Antibody Fv variants against 50S ribosomal protein L5

The site on 50S ribosomal protein L5 posed a problem of mixed chemistry. Acidic and basic side chains lay among hydrophobic ones, so a binder had to cover the nonpolar surface without leaving nearby charges buried and unpaired. All structures here were computed, and each outcome reflects a predicted interface score, with no affinity measured.

Target sequence: MTMSQQVAQIKKQEIRALWESNVNLKPRLDKVVVNLSVGQAGETLQKAASVLEEMCGQKPSLVSAKKSIKEFNIRKGEKIAAVVTLRGDKAVEFIKRAMVEHDFKILRRSFDNAGNVSWGVKEHINIPGMKYNPDIGIFGFEITCKIVRPGQRVRVRKIRPSRIAKTQYVTKQEAILFMEDTFKAEVVDVIEVNLY

Starting Fv: VH: EVQLVESGGNLVQPGGSLRLSCEVSGFTDKRRRMSWVRQAPGQGLEWLSIIRRKGTTYYAESVKDRFTISRPDSKNTLYLQMNSLRAEDTGTYFCARGSKDYPYAMAVWGQGTTVTVSS VL: DIQMTQSPSSLSASVGDRVTITCQASQDVFILLNWYQQKPGKAPKLLIYGASSLQTGVSSKFSGSGSGTHFTLTISSLQPEDIATYYCQQYYGKEYSFGGGTKVEIK

Folding the sequences together gives this model.
């Protein structure tokens, strides 16, 4: 273990100790958004929605285009995507399945500074519990996790907005540690693709 | 039909090394998850190691730092390099992998190769 | 890290009996659990994947159920060809793990 790795381990231990000493600082998973954008209405969107419902165990919402986009033959108001927002146990269980598919690896750059982390899945059939159906085909989708602190501290503190805004957000380091501790994530700088 | 054939099992002394091979025949996706599983005489199954779709490897704590799983691009063969062998490593070693329909289950197994570690 | 506890460790039942084997996980593994059959001197054979889904070519007398931490494998009518040791295996974690096995015999 290098000196730089030892310093990083000590910092993680300090963050964990802080969380253990004050439950109001410990992050939680607020929601998971699963977005399957097909860019067209009709039968393809219906198939996508059925996949998302089977995969997530919850009926999706259909999302409309806000503007016409001539390059993609999209008219304003057309349904072009299916979205599910998962909370509670459903969200946790879905991320557990998604981590198995993703070999527990998440890119460091997929985390932002506001407690969000996102990644894509190219083929829905690779999510544990899903099967290939040739009549439906294969869809890719995007997963976004939102990681937050409990809201009670922000509501009861009457301090200047800059302090409130800063203390409301889970830091990138905290979000990474949360995913590592809760979902066994391995956060890396590069994901290598090996063809064997 | 996919088949797995293990080889390389032998009698070795404690502290010795051995490399097991698992040859994959038939049409197959080379990126499928593959595992090594062992079974001591009269005992249950013990999962040892996996190489995953993207090349990531994981190991059971009992063999971590002594065993290395690998799958070279140029061959259709899975390997297990076993170093610092101990008497408790004695047993039958199986390779196993998923299938197209069941990528996360060990749907295909070899018949095993026997490793004996004794003086 | 995920420990799988099977019970019973062995059982003896009559031909035609309904047999139930249980598997307890030390952590929530959702439905990410497989069941295997191993006959003496043979490699294991996959029976059930994803807690309840029957592998192609496996008799429908085998069924699986459960989620989270508690799982069961049921043999609806035990026959001599079902003499084997049965294993559960979780695949949620980075490291897989098997249960200790349940040896099934006929009286």
């Amino acid at each position: 273990m290098t000196m730089s790795q030892q310093v990083a381990q000590i910092k993680k231990q300090e963050i964990r100790a802080l969380w253990e000493s004050n439950v109001n600082l410990k992050p939680r998973l607020d929601k998971v958004v699963v977005n399957l954008s097909v860019g067209q209405a009709g039968e393809t969107l219906q198939k996508a929605a059925s996949v998302l419902e089977e995969m997530c165990g919850q009926k999706p919402s259909l999302v409309s285009a806000k503007k016409s986009i001539k390059e993609f033959n999209i008219r304003k108001g057309e349904k072009i995507a299916a979205v599910v927002t998962l909370r509670g146990d459903k969200a946790v269980e879905f991320i557990k399945r998604a981590m198995v598919e993703h070999d527990f690896k998440i890119l460091r750059r997929s985390f932002d500074n506001a407690g969000n982390v996102s990644w894509g899945v190219k083929e829905h059939i690779n999510i544990p519990g899903m099967k290939y159906n040739p009549d439906i085909g294969i869809f890719g989708f995007e997963i976004t996790c939102k990681i937050v602190r409990p809201g009670q501290r922000v509501r009861v503190r009457k301090i200047r907005p800059s302090r409130i805004a800063k203390t409301q957000y889970v830091t990138k380091q905290e979000a990474i540690l949360f995913m590592e501790d809760t979902f066994k994530a391995e956060v890396v700088d590069v994901i290598e693709v090996n063809l064997y | 039909e996919v088949q797995l054939v293990e080889s390389g099992g032998n009698l070795v002394q404690p502290g010795g090394s051995l490399r097991l091979s698992c040859e994959v025949s038939g049409f197959t996706d080379k990126r499928r998850r593959m595992s090594w599983v062992r079974q001591a005489p009269g005992q249950g199954l013990e999962w040892l190691s996996i190489i995953r779709r993207k090349g990531t490897t994981y190991y059971a704590e009992s063999v971590k730092d002594r065993f290395t799983i690998s799958r070279p691009d140029s061959k259709n063969t899975l390997y297990l390099q076993m170093n610092s062998l101990r008497a408790e490593d004695t047993g039958t070693y199986f390779c196993a992998r998923g299938s197209k329909d069941y990528p996360y289950a060990m749907a295909v197994w070899g018949q095993g190769t026997t490793v004996t570690v004794s003086s | 890290d995920i420990q799988m506890t099977q019970s019973p460790s062995s059982l003896s039942a009559s031909v035609g009996d309904r047999v139930t084997i249980t598997c307890q996980a030390s952590q929530d593994v959702f439905i990410l659990l497989n069941w295997y059959q191993q006959k003496p001197g043979k490699a294991p054979k996959l029976l059930i994947y994803g807690a309840s889904s029957l592998q192609t070519g496996v008799s429908s007398k085998f069924s699986g159920s459960g989620s989270g931490t508690h799982f069961t494998l049921t043999i609806s009518s035990l026959q001599p060809e079902d003499i084997a040791t049965y294993y559960c295996q979780q695949y949620y974690g980075k490291e897989y793990s098997f249960g200790g096995g349940t040896k099934v015999e006929i009286k």

Numbering runs sequentially along each chain and follows no antibody scheme. Each variant was built on and compared with the reference, the best design up to that point.

1. Heavy Lys30Met was paired with light Asp28Glu. The lysine, in CDR-H1, had no steady contact, while the aspartate, in CDR-L1, formed a salt bridge with target Lys96. The variant scored below the reference and could not be placed confidently. Glutamate kept the charge, so its extra length may have mattered, but so may the loss of the lysine.

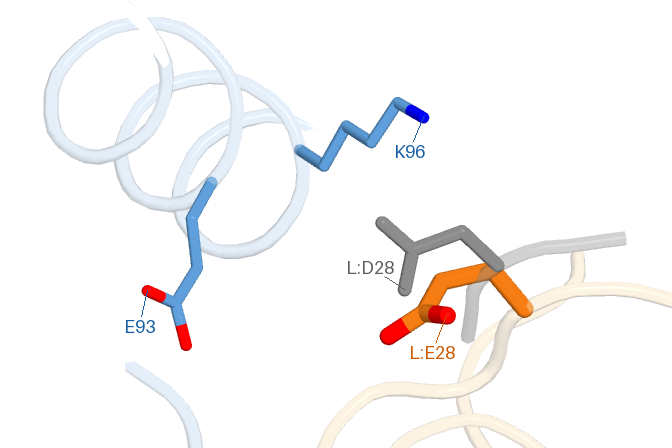
Light Asp28Glu is shown near target Glu93 and Lys96, with the old side chain gray, the new one orange and target residues blue. Only one of the repeated predictions is pictured each time, with dashes for its possible hydrogen bonds; a bond that most other predictions lack is treated as absent in the text.

2. Heavy Arg33Lys altered a CDR-H1 salt bridge to target Asp103, and light Tyr92His altered a CDR-L3 ring lying against target Lys96 and Lys184. Binding was predicted to be weaker, and no reliable pose emerged. Lysine offers fewer hydrogen bonds than arginine, and histidine less nonpolar surface than tyrosine; either could have been responsible.

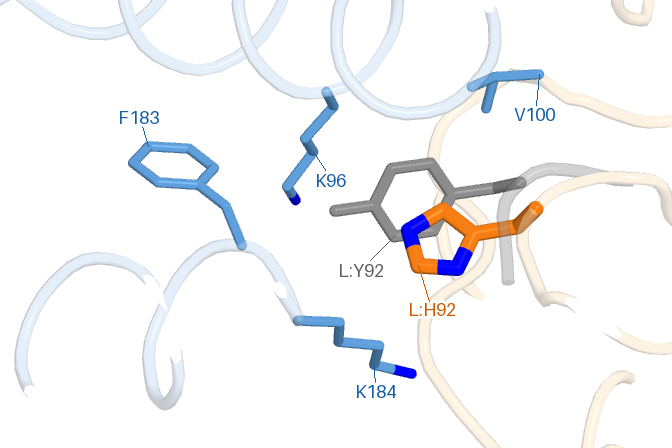
Light Tyr92His is shown with target Lys96, Val100, Phe183 and Lys184.

3. Heavy Lys54Ser shortened a CDR-H2 residue that only grazed the target around Asp103 and Glu192. Light Tyr49Val replaced a framework ring that packed against and hydrogen-bonded to target Lys131. The variant scored above the reference, and both replacements were carried forward. Ser54 nestled against target Asp103, hydrogen-bonding through side chain and backbone, while Val49 made no lasting contact. Heavy Lys100 also met target Tyr132. A short polar residue may have fitted beside the aspartate better than a flexible lysine, and the Tyr49 contacts appeared dispensable.

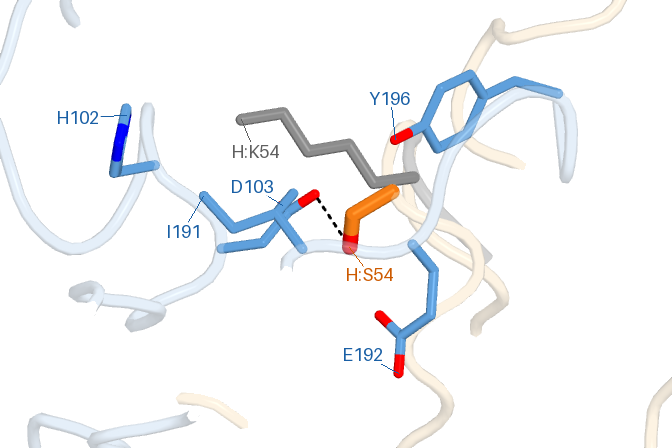
Heavy Lys54Ser is shown among target His102, Asp103, Ile191, Glu192 and Tyr196.

4. Heavy Tyr102Ser, in CDR-H3, came with light Glu95Pro, in CDR-L3. The tyrosine had just brushed target Lys131, and the glutamate had no regular partner. This pair was predicted to bind more weakly and gave no trustworthy pose. Lost contacts hardly explained that, though a change in loop shape might have.

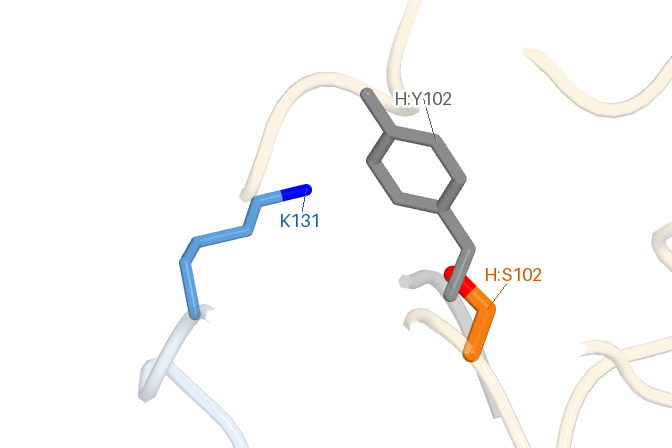
Heavy Tyr102Ser is shown beside target Lys131.

5. Heavy Arg52Lys and heavy Arg53Asn changed neighbors in CDR-H2. Arg52 had packed against target Asp103 and formed a salt bridge with it, while Arg53 hydrogen-bonded to it through the backbone. The score fell below the reference, and the binding mode was uncertain. Changing both arginines may have weakened the hold on that aspartate.

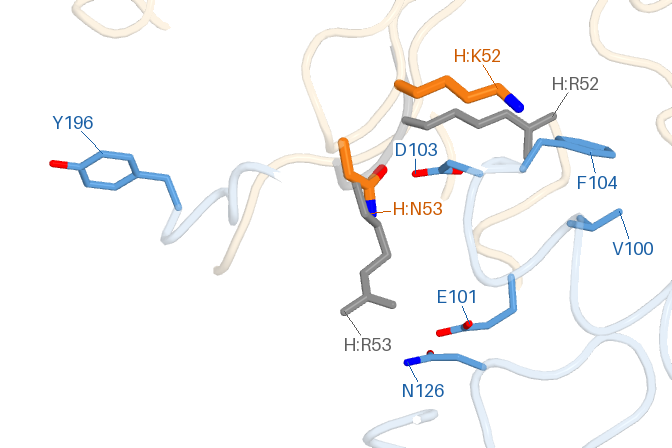
Heavy Arg52Lys and Arg53Asn are shown with target Val100, Glu101, Asp103, Phe104, Asn126 and Tyr196.

6. Heavy Arg53Asn was next combined with heavy Tyr58Asn, also in CDR-H2. Arg53 had its backbone hydrogen bond to target Asp103, and Tyr58 bonded to that residue's backbone. The variant was predicted to bind far more tightly and became the reference. Asn53 only skimmed target Asp103 and Asn194, and Asn58 had no stable contact. The gains lay elsewhere: heavy Arg31 and Asp73 engaged target Tyr196, and light Asp28 added a backbone hydrogen bond to target Lys96, although light Lys94 lost one to target Lys184. Removing bulk may have let the Fv settle better. The result also cast suspicion on Arg52Lys in variant 5.

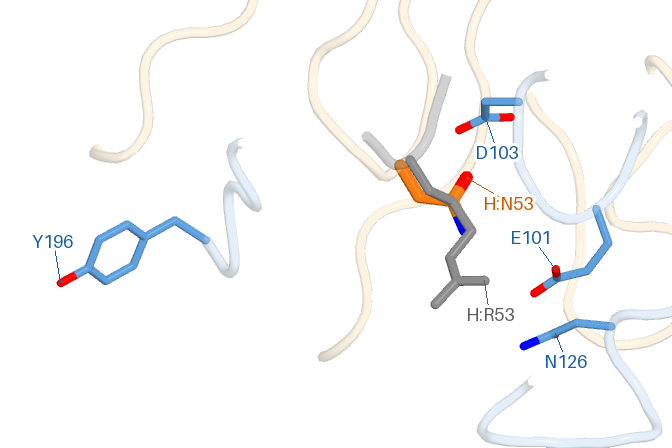
Heavy Arg53Asn is shown with target Glu101, Asp103, Asn126 and Tyr196.

7. Light Leu54Gly removed a CDR-L2 side chain that scarcely reached target Lys131. Light Tyr92Met replaced the ring now resting on target Lys96, Phe104 and Lys184. Together they scored far below the reference. Gly54 made no steady contact, Met92 retained only target Lys96, and light Gln27 lost its hydrogen bond to target Lys184. A flexible methionine probably could not cover the patch as a flat ring had, though glycine might also have loosened its own loop.

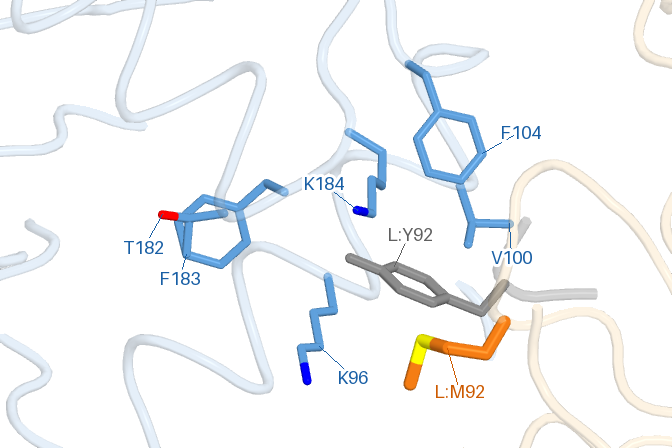
Light Tyr92Met is shown with target Lys96, Val100, Phe104, Thr182, Phe183 and Lys184.

8. Heavy Ser54Tyr and light Leu32Phe introduced aromatic rings. The serine had hydrogen-bonded to target Asp103, and the leucine, in CDR-L1, had leaned on target Lys96 and Pro128. The variant scored about level with the reference and was not kept. Phe32 extended its packing to target Arg97 and Val100, whereas Tyr54 left the aspartate for glancing contact with target Glu192, Val193 and Asn194. The added packing may have been offset by losses, which included the backbone bond from light Asp28 to target Lys96.

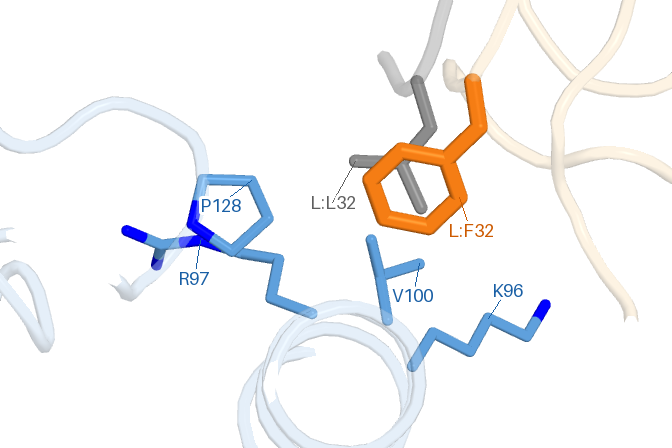
Light Leu32Phe is shown with target Lys96, Arg97, Val100 and Pro128.

9. Heavy Tyr104Ala and light Tyr91Ala trimmed rings in CDR-H3 and CDR-L3 that both lay on target Val100. Tyr104 had also covered target Glu101, Asn126 and Pro128 and bonded to the Asn126 backbone. Much weaker binding was predicted, with no dependable pose. The alanines probably left the hydrophobic center of the site uncovered, although the share of each was unknown.

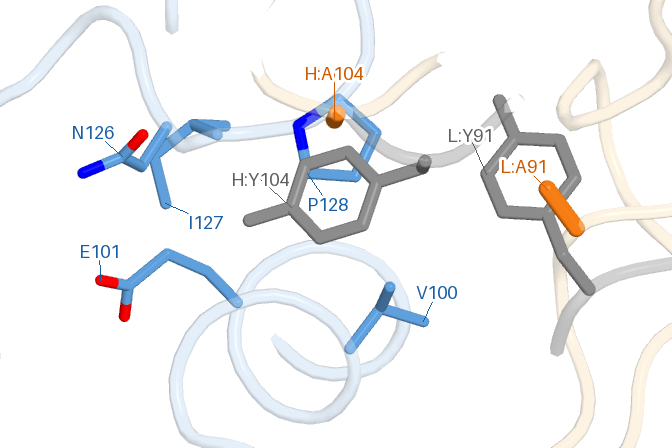
Heavy Tyr104Ala and light Tyr91Ala are shown with target Val100, Glu101, Asn126, Ile127 and Pro128.

10. Light Leu54Ile changed the marginal contact with target Lys131, and light Tyr92Val changed the ring against target Lys96, Phe104 and Lys184. The score dropped far below the reference. Ile54 had no steady partner, and Val92 hardly reached target Lys96, Val100 and Phe104. Heavy Arg52 also lost its salt bridge to target Asp103. With so mild a replacement at light position 54, the missing ring was the likelier cause.

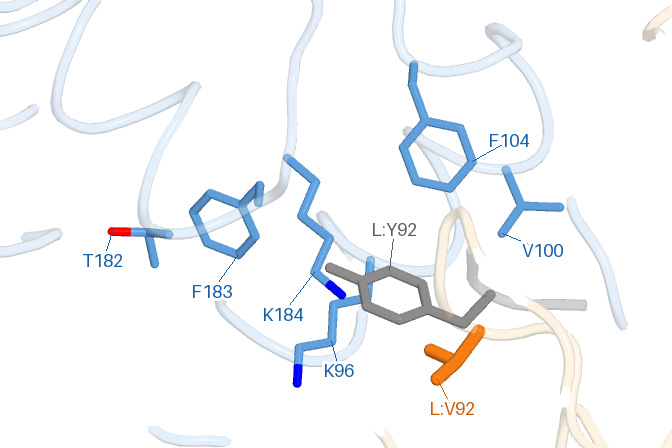
Light Tyr92Val is shown with target Lys96, Val100, Phe104, Thr182, Phe183 and Lys184.

11. Heavy Lys100Val, at a CDR-H3 position then without steady contact, accompanied light Tyr92Met, which again replaced the ring on target Lys96, Phe104 and Lys184. This variant was predicted to bind far more weakly. Heavy Val100 stayed unengaged, and Met92 once more held only target Lys96. Light Asp28 lost its backbone bond to that lysine and moved near the like charge of target Glu93. A similar loss with a different companion replacement strengthened the case for tyrosine at light position 92.

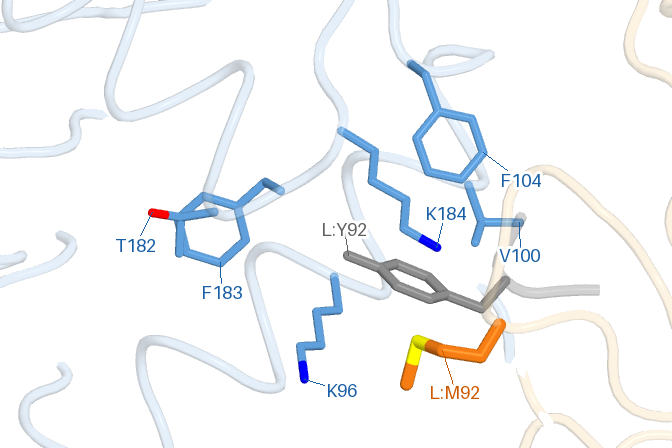
Light Tyr92Met is shown amid target Lys96, Val100, Phe104, Thr182, Phe183 and Lys184.

12. Heavy Lys30Arg was combined with light Lys94Pro. Lys30 by then formed a salt bridge with target Glu123, while Lys94, in CDR-L3, touched target Phe104 and paired with target Glu186. The variant scored above the reference and replaced it. Arg30 kept the salt bridge, and Pro94 packed against target Phe104 and Lys184. Heavy Asn58 took up a hydrogen bond to target Glu186, light Tyr92 bonded to the backbone of target Thr182, and light Leu32 reached target Val100. Heavy Arg31 and Asp73 released target Tyr196. Proline may have stiffened the loop while removing a positive charge near target Lys184, but its effect was not separated from the arginine's.

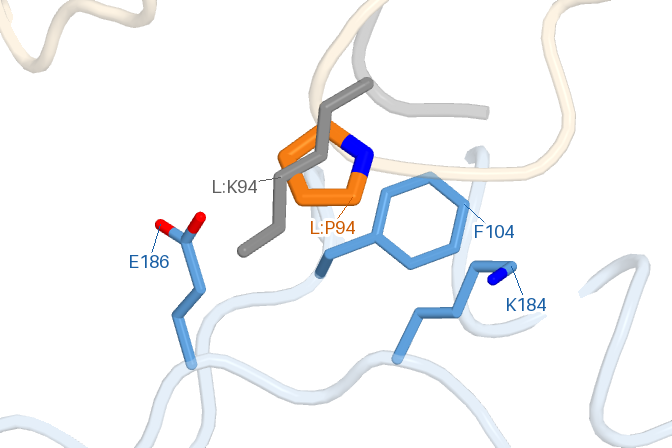
Light Lys94Pro is shown with target Phe104, Lys184 and Glu186.

13. Heavy Ser54Asn replaced a serine now lying against target Val193, and light Pro94Lys reversed the proline that touched target Phe104 and Lys184. The pair scored far below the reference. Asn54 hydrogen-bonded to target Asp103 and, backbone to backbone, to target Asn194. Lys94 regained its salt bridge with target Glu186, but heavy Asn58 lost that partner and light Ile2 came away from target Lys184. The result fitted a preference for proline, although Asn54 could have contributed.

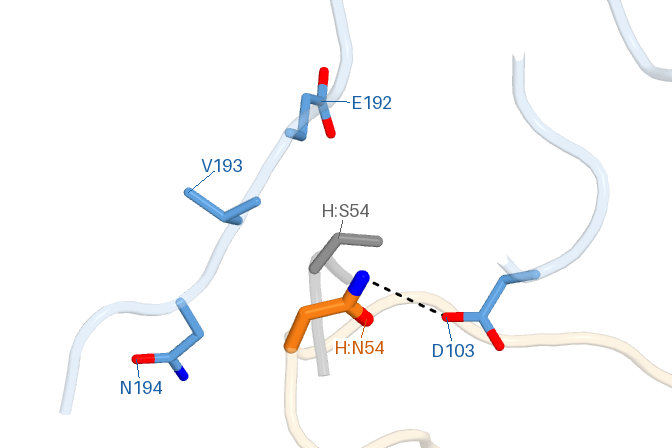
Heavy Ser54Asn is shown with target Asp103, Glu192, Val193 and Asn194.

14. Heavy Arg52Lys revisited the salt bridge to target Asp103, while heavy Lys100Glu reversed a charge that had no steady partner. Predicted binding was weaker. Lys52 still touched the aspartate but formed no salt bridge, and Glu100 remained free. The hydrogen bonds from heavy Asn58 to target Glu186 and from light Tyr92 to target Thr182 also disappeared. Positive charge alone seemed insufficient at heavy position 52, perhaps because lysine lacks arginine's reach and geometry.

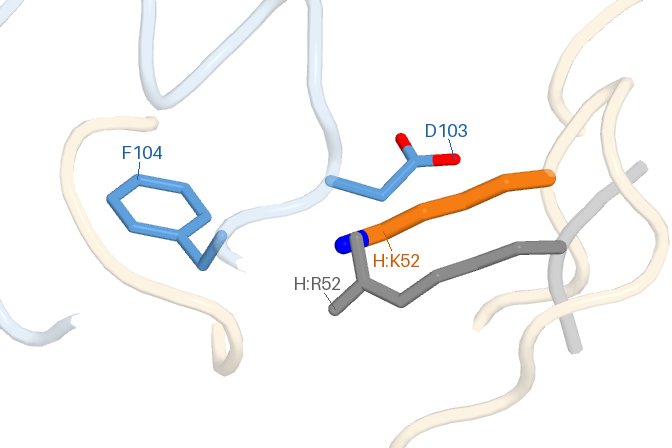
Heavy Arg52Lys is shown with target Asp103 and Phe104.

15. Heavy Asp29Asn neutralized a CDR-H1 residue that lightly touched target Tyr196. Light Leu32Lys put a charge where leucine had packed against target Lys96, Val100 and Pro128. The variant was predicted to bind much more weakly, and its pose could not be established. A lysine would probably have been poorly accommodated on that nonpolar patch beside target Lys96 and Arg97, where phenylalanine had seemed tolerable.

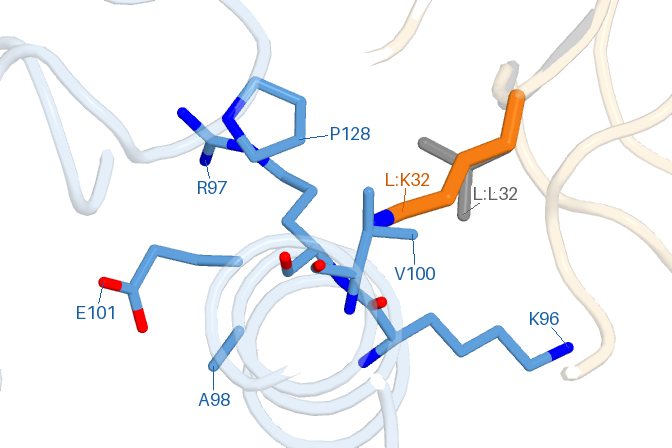
Light Leu32Lys, laid onto the reference pose, is shown with target Lys96, Arg97, Ala98, Val100, Glu101 and Pro128.

16. Light Asp28Leu and light Phe30Trp both fell in CDR-L1. Asp28 had held target Lys96 by a salt bridge and a backbone hydrogen bond, and Phe30 had rested on target Glu93 and Arg97. The score was far below the reference. Leu28 lost contact, while Trp30 hydrogen-bonded to target Glu93 and spread onto target Pro128 and Gly129. The pose shifted, and the salt bridges from heavy Arg30 to target Glu123 and from heavy Arg52 to target Asp103 broke. The lost charge, the larger ring or both may have displaced the Fv.

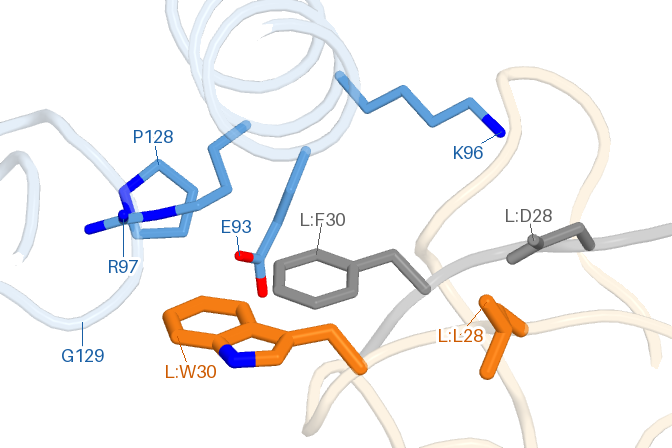
Light Phe30Trp and Asp28Leu are shown with target Glu93, Lys96, Arg97, Pro128 and Gly129.

17. Heavy Arg52Ser replaced the arginine paired with target Asp103, and light Phe30Met replaced the ring on target Glu93 and Arg97. The variant scored below the reference. Ser52 managed a hydrogen bond to the aspartate, and Met30 packed against target Lys96 and Arg97, leaving Glu93. Heavy Asn58 also lost target Glu186. A neutral hydrogen bond probably did not make up for the salt bridge, though the methionine may have shared the cost.

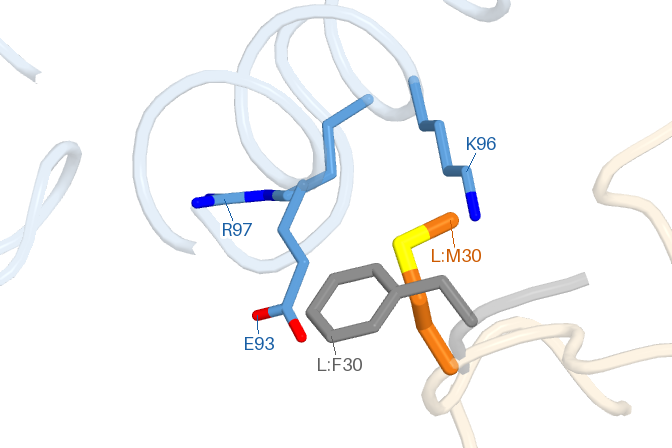
Light Phe30Met is shown with target Glu93, Lys96 and Arg97.

The best design overall was variant 12, which had a confidently modelled interface and scored far above the start. It carried heavy Lys30Arg, Arg53Asn, Lys54Ser and Tyr58Asn, with light Tyr49Val and Lys94Pro.

Final Fv: VH: EVQLVESGGNLVQPGGSLRLSCEVSGFTDRRRRMSWVRQAPGQGLEWLSIIRNSGTTNYAESVKDRFTISRPDSKNTLYLQMNSLRAEDTGTYFCARGSKDYPYAMAVWGQGTTVTVSS VL: DIQMTQSPSSLSASVGDRVTITCQASQDVFILLNWYQQKPGKAPKLLIVGASSLQTGVSSKFSGSGSGTHFTLTISSLQPEDIATYYCQQYYGPEYSFGGGTKVEIK

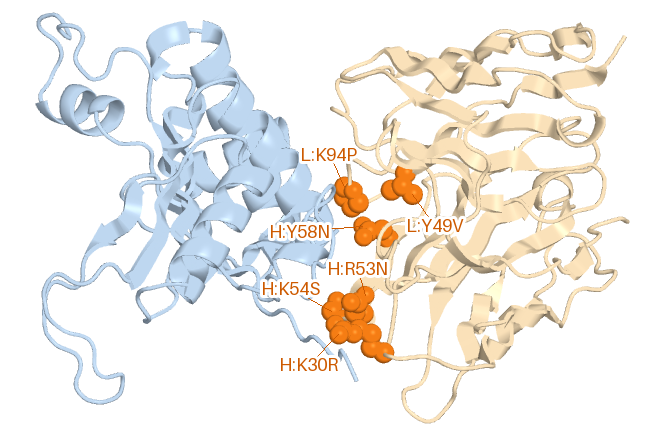
The final complex is shown with the target pale blue, the binder pale orange and the side chains that differ from the start as orange spheres.

Because replacements always came in pairs, preferences at single positions remained inferences. The predictions favored a hydrophobic center, with heavy Tyr104, light Tyr91 and a nonpolar light residue 32 covering target Val100 and Pro128. Beside it they favored light Tyr92 and Pro94 against target Phe104 and Lys184; every variant that replaced Tyr92 scored lower. Around this center, they favored heavy Arg33 and Arg52 at target Asp103, a basic heavy residue 30 at target Glu123, light Asp28 at target Lys96, and light Phe30 on target Glu93 and Arg97. Compact polar residues suited heavy positions 53 and 58, and serine served at heavy 54, although tyrosine there appeared tolerable.

The predictions argued against shrinking the central tyrosines, placing a positive charge at light position 32, or treating lysine as interchangeable with arginine near target Asp103. They also discouraged pursuing an extra local contact at the expense of the packing and charge pairs across the rest of the site.